The target is UPF0311 protein HOC_18494.

Target sequence: MQLVPLLTFRNELAAVQPIGDTPFGHRITYIIGEGRFEGERLRGRILPGGGDWMIKGANGLARLDVRKTFATDDDALIHVTYTGLYKFNDEVDARLAAGHDCEFGETLFLSQMQFETSHPEYAWLNETLAIGEGRETRTGVEYRVFAIDPLLQ

Starting nanobody sequence: QVQLVESGGGSVQAGGSLRLSCAASGYTVSTRNNGWFRQAPGKEREGVAALVVRNGNTYYADSVKGRFTVSLDNAKNTVYLQMNSLKPEDTALYYCAAGPPGFYDVYDPSNYDYWGQGTQVTVSA

Predicted structure:
């Protein structure tokens, strides 16, 4: 198998809902605002109203749990589901709190992604698994997303 | 509407302690960034402490690090600034502020939407 560029996306956060320390870990729910995605085969908007039900465990290691909807410029709706790992990092957090950007690869920020649509032009996404590499932005997140090509014979 | 009301200021000798309170209404203190600023006469307003809701972390200016602590009381919808080991240089009018959730320069007052009226802290030698 090999990784092939699929798309990049960037979205805003509309709200932060700090549930706090529960018996299951430290929970923050992020409400996803607007965004855009762009790739060679598809492009469009990220619709507001999705979420990330993030839970932080020991040593700053967090699990991401995300659902959102992409709307292509030609009016297809795509349900996007991903889970992943994020490592909170004091140096990155300090730079962000000082108003500086961070770069890809400055901490662990990887997700596995799946897609779902009934639109015939994008039905190939129903059979696509992808990996995303993320970075934090001032107002949300940015991802570079790569499809897994199984190299079937 | 969002309102912020500071209290707990006063006069104290160097080495003393004070706790400032910021009672918030119109928003839940845990859902926005909360900052503390101070302004001495003839000087610019400077950020001293912040709580960033997106990651849950607190941040402190170098001049107060280790001496000041910001915290929340969700039941009272109040933000606190505990000030220990106070110095004459800490004499200022102290303001609490609320800003949008997210990452930005937390010490820059232009990033905050709502402000209290301030409470005076005076530290004598």
């Amino acid at each position: 198998m090999q990784l092939v560029p699929l798309l990049t996306f960037r979205n805003e956060l509309a709200a932060v809902q700090p549930i706090g320390d529960t018996p299951f870990g430290h929970r923050i729910t992020y409400i996803i605002g607007e965004g855009r995605f762009e790739g060679e085969r598809l492009r469009g908007r990220i619709l507001p109203g999705g979420g990330d039900w993030m839970i932080k465990g020991a040593n700053g290691l967090a699990r991401l749990d995300v659902r959102k909807t992409f709307a292509t410029d030609d009016d297809a709706l795509i349900h996007v589901t991903y889970t992943g790992l994020y490592k909170f990092n004091d140096e990155v957090d300090a730079r962000l709190a000082a108003g500086h950007d961070c770069e890809f690869g400055e901490t662990l920020f990887l997700s596995q992604m799946q897609f779902e649509t009934s639109h015939p032009e994008y039905a190939w996404l129903n059979e696509t698994l992808a990996i995303g590499e993320g970075r934090e932005t001032r107002t949300g997140v940015e991802y570079r997303v790569f499809a897994i090509d199984p190299l079937l014979q | 509407q969002v309102q912020l009301v500071e209290s707990g200021g006063g006069s104290v000798q160097a080495g003393g302690s004070l706790r400032l309170s910021c009672a918030a209404s119109g928003y839940t203190v845990s859902t926005r960034n909360n900052g503390w600023f101070r302004q001495a006469p003839g000087k610019e307003r400077e950020g001293v402490a912040a709580l960033v809701v997106r990651n849950g972390n607190t941040y402190y200016a170098d001049s107060v690090k280790g001496r000041f602590t910001v915290s929340l009381d969700n039941a009272k919808n109040t933000v606190y600034l505990q000030m220990n080991s106070l110095k004459p240089e800490d004499t200022a009018l102290y303001y609490c502020a609320a800003g949008p959730p997210g990452f930005y320069d937390v010490y820059d007052p232009s990033n905050y939407d709502y402000w209290g009226q301030g409470t005076q802290v005076t530290v004598s030698a």

Every structure and every outcome described here is computed by a structure prediction model, and none has been tested at the bench.

Trial 1. The starting nanobody is the first incumbent, meaning the best design so far. What happens when it takes Arg54→Ala/Asp105→Asn, one replacement in CDR2 and one in CDR3?

Prediction: the pair is tolerated, scoring about level with the incumbent, which stays unchanged. The binder's Arg54 packs on the target's Leu13 and Gly140, forms a salt bridge with Glu136, and hydrogen-bonds through its side chain to the backbone of Thr137, Arg138 and Gly140. Ala54 loses all of that and keeps only the hydrogen bond from its own backbone to Tyr30. At the other site, Asp105 packs on the target's Ala98; Asn105 still does, also touches Gly99, and adds a side-chain hydrogen bond to the backbone of Ala98. That new bond may offset part of the loss at 54, but the two effects cannot be separated here.

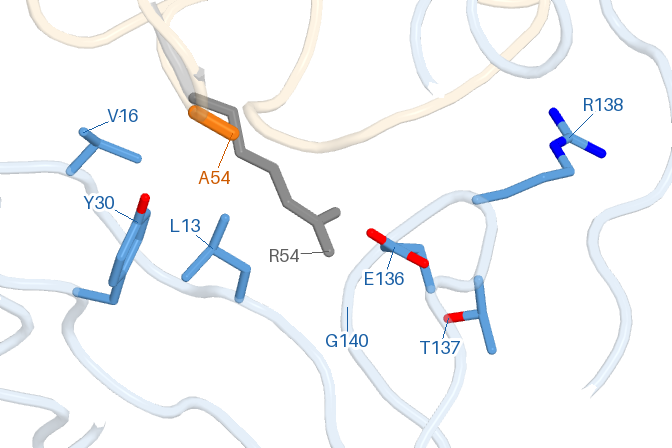
Close-up of Arg54→Ala with the target's Leu13, Val16, Tyr30, Glu136, Thr137, Arg138 and Gly140; the old side chain is gray, the new one orange and the target's residues blue. Throughout, dashed lines are the polar contacts of just the one model drawn; only those that persist from model to model count as bonds in the text.

Trial 2. Asp105 is back in the incumbent. How does Asp105→Leu, a single replacement in CDR3, compare?

Prediction: the effect is negative, and the incumbent stays. Asp105 rests on the target's Ala98, whereas Leu105 leans on Gly99 and Arg138. The neighbouring binder residue Phe103 loses its packing on Leu96 and Glu136 and its backbone-to-backbone hydrogen bond with Arg138. Tyr104 partly fills in, packing on Leu96 and hydrogen-bonding to Glu136. A likely reason for the drop is that a greasy side chain replaces a small, strongly polar one, and the loop around it shifts.

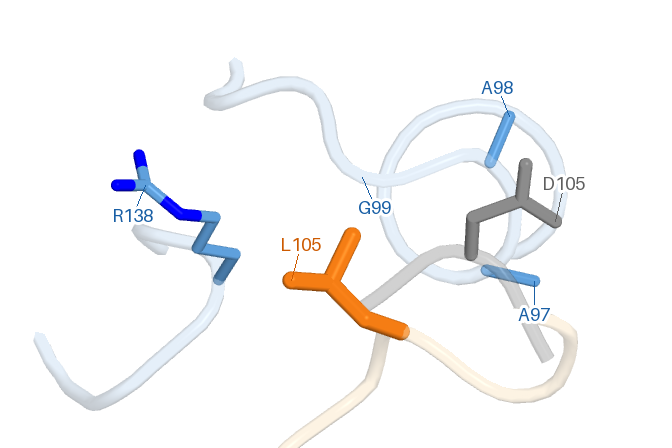
Close-up of Asp105→Leu with the target's Ala97, Ala98, Gly99 and Arg138.

Trial 3. Does Arg54→Lys in CDR2, which swaps one positively charged side chain for another, change the standing of the incumbent?

Prediction: this replacement is advantageous, and the design carrying Lys54 becomes the incumbent. Lys54 keeps the salt bridge with the target's Glu136, the packing on Leu13, the side-chain hydrogen bond to the backbone of Gly140 and its own backbone's bond to Tyr30. It adds packing on Tyr30 but gives up Arg54's hydrogen bonds to the backbone of Thr137 and Arg138. Nearby, the binder's Asn55 takes over from Asn57 the hydrogen bond to Asp93, and Tyr59 now also packs on Ala94. The retained positive charge plausibly suits Glu136, though the contacts do not show clearly why lysine should outscore arginine.

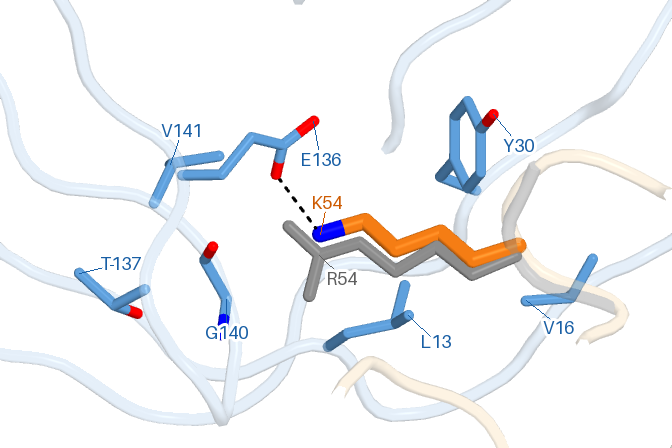
Close-up of Arg54→Lys with the target's Leu13, Val16, Tyr30, Glu136, Thr137, Gly140 and Val141.

Trial 4. With Lys54 in place, what does Thr31→Ile/Asn55→Leu do, putting hydrophobic side chains into CDR1 and CDR2?

Prediction: damaging, by a large margin; the incumbent is kept. In the incumbent, Thr31 makes only slight contact with the target's Val16, while Asn55 packs on Phe88 and hydrogen-bonds to Asp93. The model finds no dependable placement for the altered binder, so no new contacts can be read. Leucine cannot form the hydrogen bond that asparagine makes to Asp93, which may contribute, but the pair leaves the blame undivided.

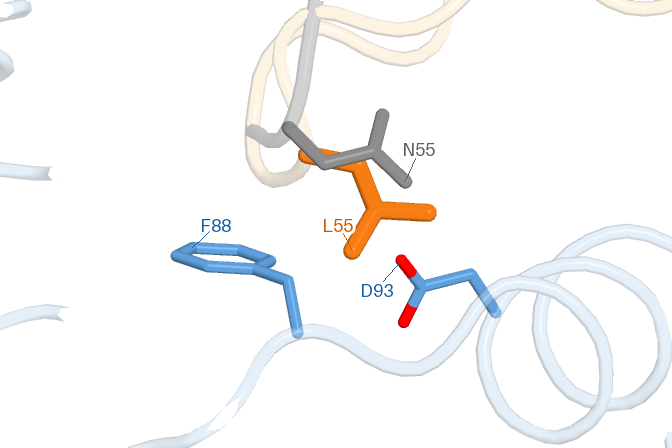
Close-up of Asn55→Leu with the target's Phe88 and Asp93.

Trial 5. What if position 55 stays polar but gains a negative charge, in the combination Asn55→Asp/Pro101→Asn?

Prediction: the pair scores far below the incumbent, which therefore remains. Before the change, Asn55 packs on the target's Phe88 and hydrogen-bonds to Asp93, and Pro101, in CDR3, packs on Val16. Afterwards the binding arrangement is no longer predicted with any assurance. One plausible reason is repulsion between a new aspartate at 55 and the target's own Asp93. Replacing Pro101 may matter too, since a polar side chain would then face the hydrophobic Val16, and the trial does not separate the two.

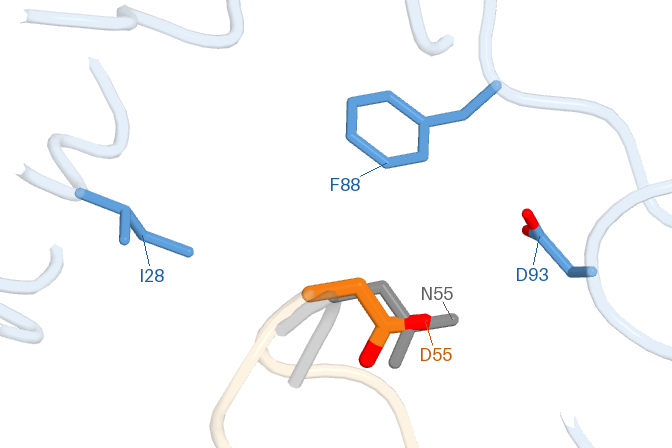
Close-up of Asn55→Asp with the target's Ile28, Phe88 and Asp93.

Trial 6. Gly102 in CDR3 has no side chain. How does the incumbent respond to Gly102→Tyr, which puts a large aromatic ring there?

Prediction: the effect is negative, so the design does not advance. Gly102 only grazes the target's Leu13 and Arg138. Tyr102 gains real contacts, packing on Leu13 and Thr139 and hydrogen-bonding through its side chain to the backbone of Leu13. Other parts of the binder move in response: Lys54 stops packing on Tyr30 but gains a hydrogen bond to the backbone of Thr137, Tyr59 stops packing on Asp93, and the hydrogen bond to Asp93 passes from Asn55 to Asn57. The bulk of the ring probably disturbs its surroundings more than its new contacts repay.

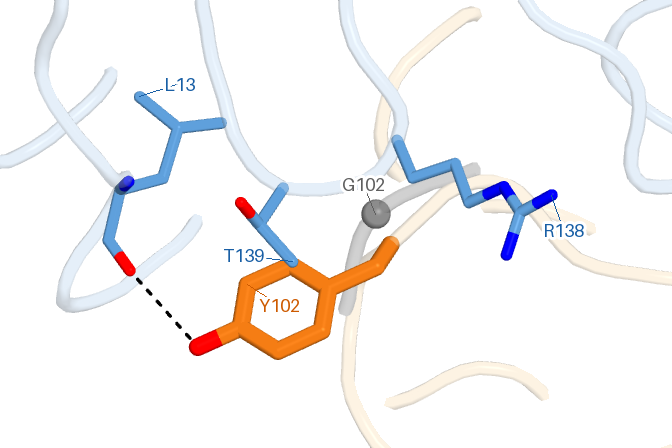
Close-up of Gly102→Tyr with the target's Leu13, Arg138 and Thr139.

Trial 7. Asp105 is replaced again, alone, this time by a branched hydrophobic residue: Asp105→Ile. Where does it land relative to the incumbent?

Prediction: far below, and nothing is carried forward. Asp105 packs on the target's Ala98 in the incumbent. With Ile105 the model no longer commits to a pose, so there is no new contact to compare. As with leucine, the replacement removes a polar, charged side chain and puts a bulkier hydrophobic one in its place, which is a reasonable, though unproven, explanation.

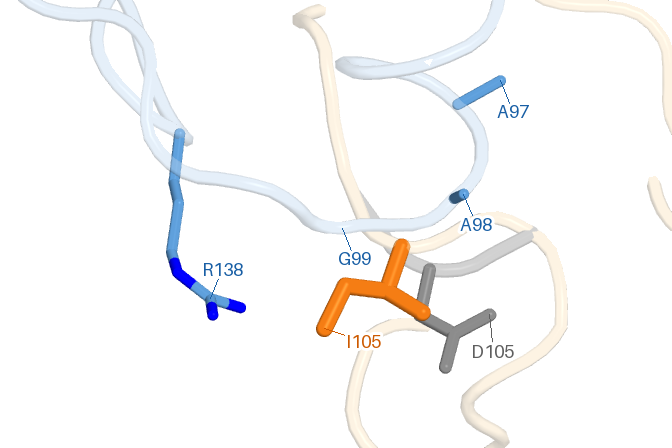
Close-up of Asp105→Ile with the target's Ala97, Ala98, Gly99 and Arg138.

Trial 8. What follows from Phe103→Tyr/Asn111→Glu, two replacements in CDR3 that add a hydroxyl group and a negative charge?

Prediction: the pair scores above the incumbent and replaces it. Phe103 packs on the target's Asp93 and Leu96 and shares a backbone-to-backbone hydrogen bond with Arg138. Tyr103 keeps that bond and the packing on Leu96, while its other packing partner becomes Glu136 rather than Asp93. Asn111 has no steady contact with the target, but Glu111 forms a salt bridge with Arg138. Asn55 loses its hydrogen bond to Asp93. The new pairing of opposite charges is an attractive explanation for the gain, yet the two replacements arrive together and neither can be credited alone.

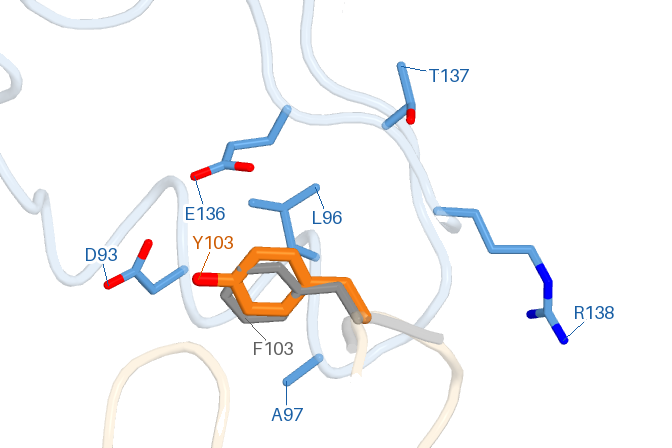
Close-up of Phe103→Tyr with the target's Asp93, Leu96, Ala97, Glu136, Thr137 and Arg138.

Trial 9. The incumbent now holds Lys54, Tyr103 and Glu111. Can it take Gly102→Ala/Asp105→Val, two compact hydrophobic side chains in CDR3?

Prediction: no; the combination is damaging to a large degree, and the incumbent stands. Ala102 packs on the target's Leu13, which Gly102 merely brushes. Val105, however, has only slight contact with Ala97, Gly99 and Arg138, where Asp105 packs on Ala98. Asn57 also picks up a hydrogen bond to Asp93. Losing the polar group at 105 is a plausible cause, but the share owed to Ala102 is unknown.

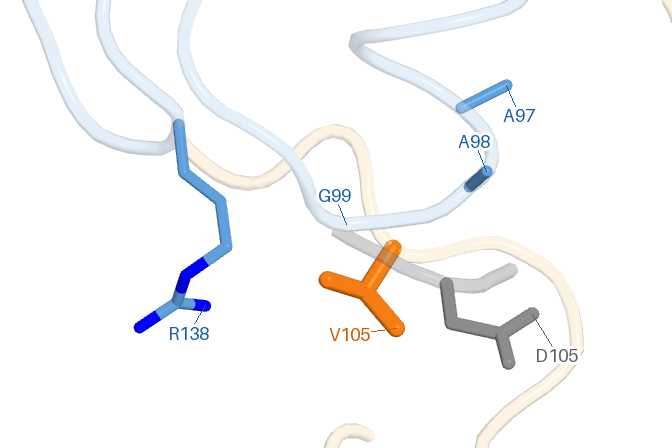
Close-up of Asp105→Val with the target's Ala97, Ala98, Gly99 and Arg138.

Trial 10. How do two aromatic rings fare, one in CDR2 and one in CDR3, in Asn57→Tyr/Asp105→Phe?

Prediction: the effect is strongly negative, leaving the incumbent as it was. The contacts alone would not suggest this. Asn57 lies near the target's Asp90 and Asp93 with little real contact, and Tyr57 packs on Asp93. Phe105 packs on Ala98, just as Asp105 does. Swapping the charged Asp105 for a large nonpolar ring may be costly even with that contact preserved, but Tyr57 could share the blame.

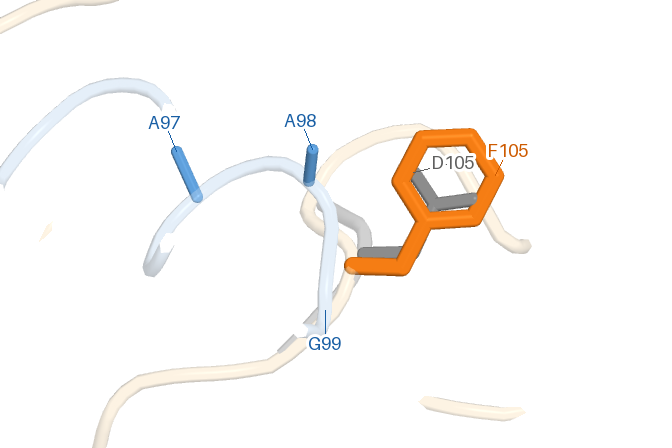
Close-up of Asp105→Phe with the target's Ala97, Ala98 and Gly99.

Trial 11. What does Thr31→Met, a longer and more hydrophobic side chain in CDR1, do by itself?

Prediction: it is tolerated, with a score about equal to the incumbent's, so the incumbent keeps Thr31. Thr31 touches the target's Val16 lightly. Met31 reaches Val16, Gln17 and Pro18, but just as lightly, and the binder's Ser30 loses its packing on Pro18. Small gains and losses at the edge of the interface probably come close to cancelling.

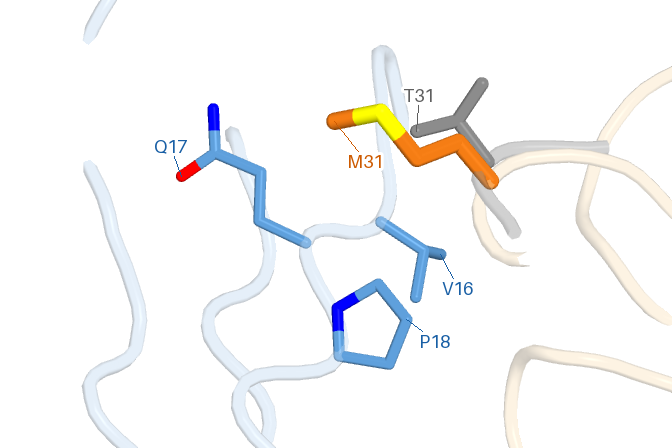
Close-up of Thr31→Met with the target's Val16, Gln17 and Pro18.

Trial 12. What becomes of the design when Val106→Gly strips the side chain from this CDR3 position?

Prediction: heavily damaging; the replacement is dropped. Val106 packs on the target's Ala97 and forms a backbone-to-backbone hydrogen bond with it. Once glycine is there, the model offers no trustworthy pose. Glycine has no side chain to pack on Ala97 and makes a loop more flexible, and either could underlie the fall.

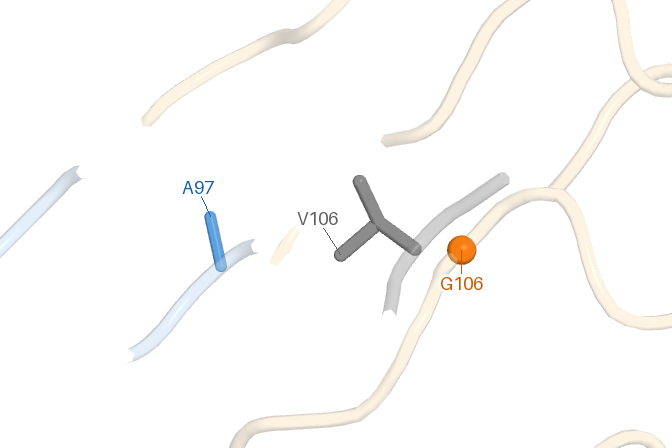
Close-up of Val106→Gly with the target's Ala97.

Trial 13. Thr31→Met returns, now joined by a CDR2 replacement: Thr31→Met/Val53→Thr. How does the pair compare with the incumbent?

Prediction: advantageous, and the design with Met31 and Thr53 becomes the incumbent. Met31 again makes light contact with the target's Val16, Gln17 and Pro18, and Ser30 again stops packing on Pro18. Thr53 packs on Val16 as Val53 does. Tyr103 loses its backbone-to-backbone hydrogen bond with Arg138. Because Met31 alone is about neutral on this same background, the gain points to Thr53, or to the two acting together. Threonine is close to valine in size but more polar, which would let it keep the packing; the contacts do not explain why it should score higher.

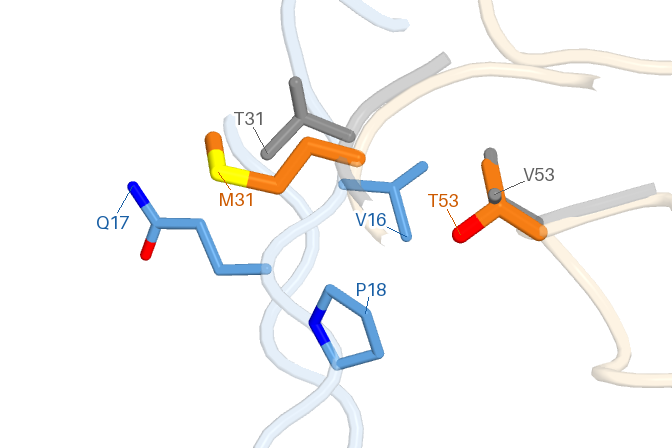
Close-up of Val53→Thr and Thr31→Met with the target's Val16, Gln17 and Pro18.

Trial 14. Does a ring that carries a hydroxyl group suit position 105, in the single replacement Asp105→Tyr?

Prediction: it scores far below the incumbent, which is retained. Tyr105 packs on the target's Ala98, as Asp105 does, and on Gly99 as well. Asn57 gains a hydrogen bond to Asp93, while Tyr59 loses its packing on Ala94. More contact at 105 thus comes with a much poorer prediction. The ring's size and the loss of the negative charge are the likeliest reasons.

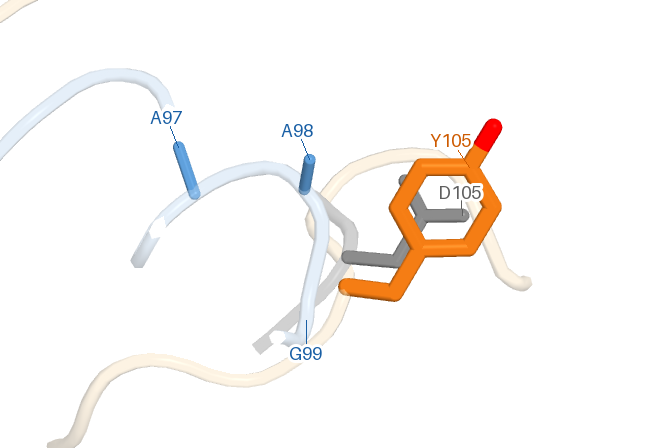
Close-up of Asp105→Tyr with the target's Ala97, Ala98 and Gly99.

Trial 15. What is the result of Tyr59→Trp/Tyr104→His, which exchanges one aromatic residue for another in CDR2 and again in CDR3?

Prediction: a large negative effect, with no change of incumbent. Tyr59 packs on the target's Asp93, Ala94 and Ala97. Tyr104 lies beside Leu96, Ala97, Ala98, Gly99 and Arg138 without pressing firmly on any of them. After the swap the pose is too uncertain to read. Tryptophan is bulkier than tyrosine and may not fit against the helix, but the histidine arrives with it, so the cause stays open.

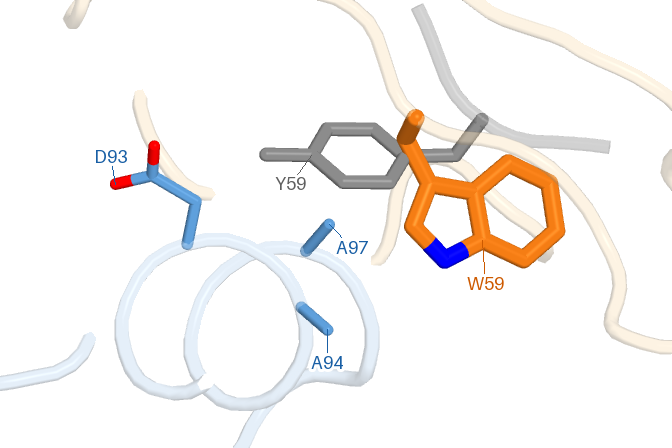
Close-up of Tyr59→Trp with the target's Asp93, Ala94 and Ala97.

Trial 16. How much rests on the paired tyrosines of CDR3, when Tyr103→Gly/Tyr104→Asn removes both rings?

Prediction: the pair is severely damaging, and the incumbent stays. Tyr103 packs on the target's Leu96 and Glu136, whereas Gly103 does little more than skim Arg138. Asn104 does gain something, packing on Leu96 and hydrogen-bonding through its side chain to the backbone of Thr137. Asp105 adds packing on Gly99, and Lys54 loses its packing on Tyr30. The missing ring at 103 is a plausible main cause, since Asn104's gains do not make up the difference, but both replacements are present.

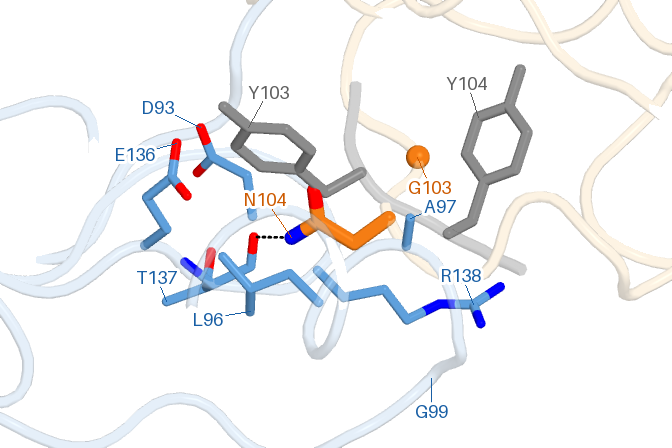
Close-up of Tyr104→Asn and Tyr103→Gly with the target's Asp93, Leu96, Ala97, Gly99, Glu136, Thr137 and Arg138.

Trial 17. What does Lys54→Gln/Asp105→Leu do, removing one charge from CDR2 and one from CDR3?

Prediction: the outcome is far below the incumbent, so neither replacement is kept. Lys54 packs on the target's Leu13 and Tyr30, forms the salt bridge with Glu136, and hydrogen-bonds to Tyr30 through its backbone and to the backbone of Gly140 through its side chain. Asp105 packs on Ala98. No reliable pose emerges for the altered design. Glutamine is uncharged and cannot keep the salt bridge, and Leu105 is already unfavorable alone on an earlier incumbent, so both may contribute.

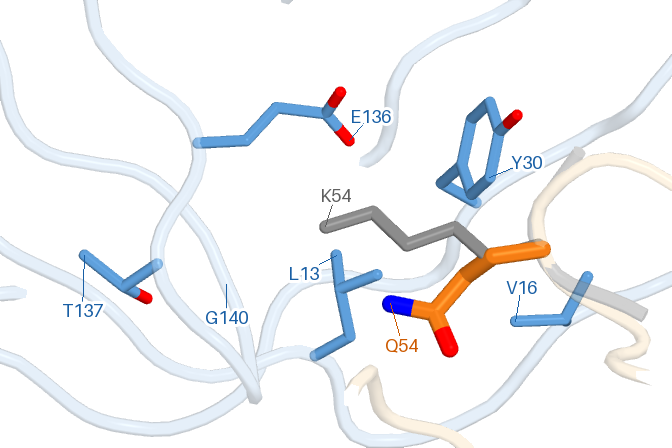
Close-up of Lys54→Gln with the target's Leu13, Val16, Tyr30, Glu136, Thr137 and Gly140.

The overall best is the design from trial 13, predicted to be far better than the start. It carries Thr31→Met/Val53→Thr/Arg54→Lys/Phe103→Tyr/Asn111→Glu.

Final design sequence: QVQLVESGGGSVQAGGSLRLSCAASGYTVSMRNNGWFRQAPGKEREGVAALVTKNGNTYYADSVKGRFTVSLDNAKNTVYLQMNSLKPEDTALYYCAAGPPGYYDVYDPSEYDYWGQGTQVTVSA

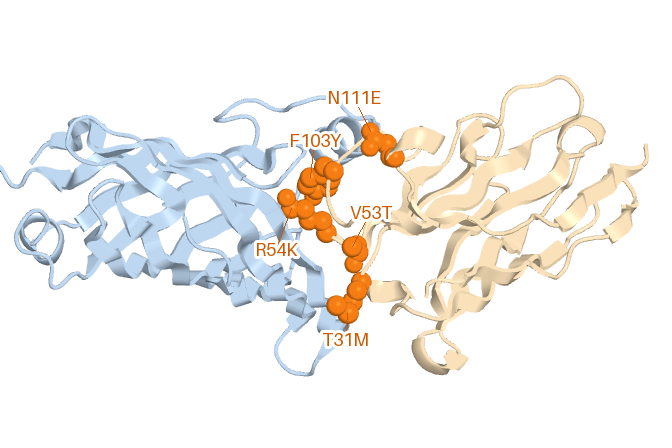
The whole final complex, with the target pale blue, the binder pale orange, and the side chains that differ from the start shown as orange spheres.

What does this target want from a binder? The predictions favor a CDR2 and CDR3 surface that matches charge with charge and keeps its packing residues modest in size. At binder position 54, lysine is the best choice tried, placed to pair with the target's Glu136; a positive charge looks helpful rather than essential, because alanine is tolerated alongside Asn105. At 111, glutamate can pair with Arg138, though its benefit is seen only together with Tyr103. Position 103 favors an aromatic ring against Leu96, and glycine there belongs to a failing pair.

Position 105, beside Ala98, gives the most consistent lesson: keep aspartate. Leucine, isoleucine and tyrosine each lower the prediction alone, and valine and phenylalanine do so in pairs. Asparagine is tolerated in its one pairing, so a small polar side chain seems to matter more than the charge itself. Extra contact does not rescue a poor choice here, nor does it for tyrosine at 102, where glycine is the safer option.

Val106 is best left to pack on Ala97. Tyr59, against Asp93, Ala94 and Ala97, and Asn55, beside Phe88 and Asp93, are also best kept, as is Pro101 on Val16, although the evidence for these three comes only from paired replacements. At 53, a small side chain that packs on Val16 is wanted, with threonine apparently preferred to valine. Position 31 is permissive towards methionine, while isoleucine appears only in a damaging pair. Above all, the predictions advise against hydrophobic or bulky residues at 105, and they give reason for caution about adding negative charge near Asp93.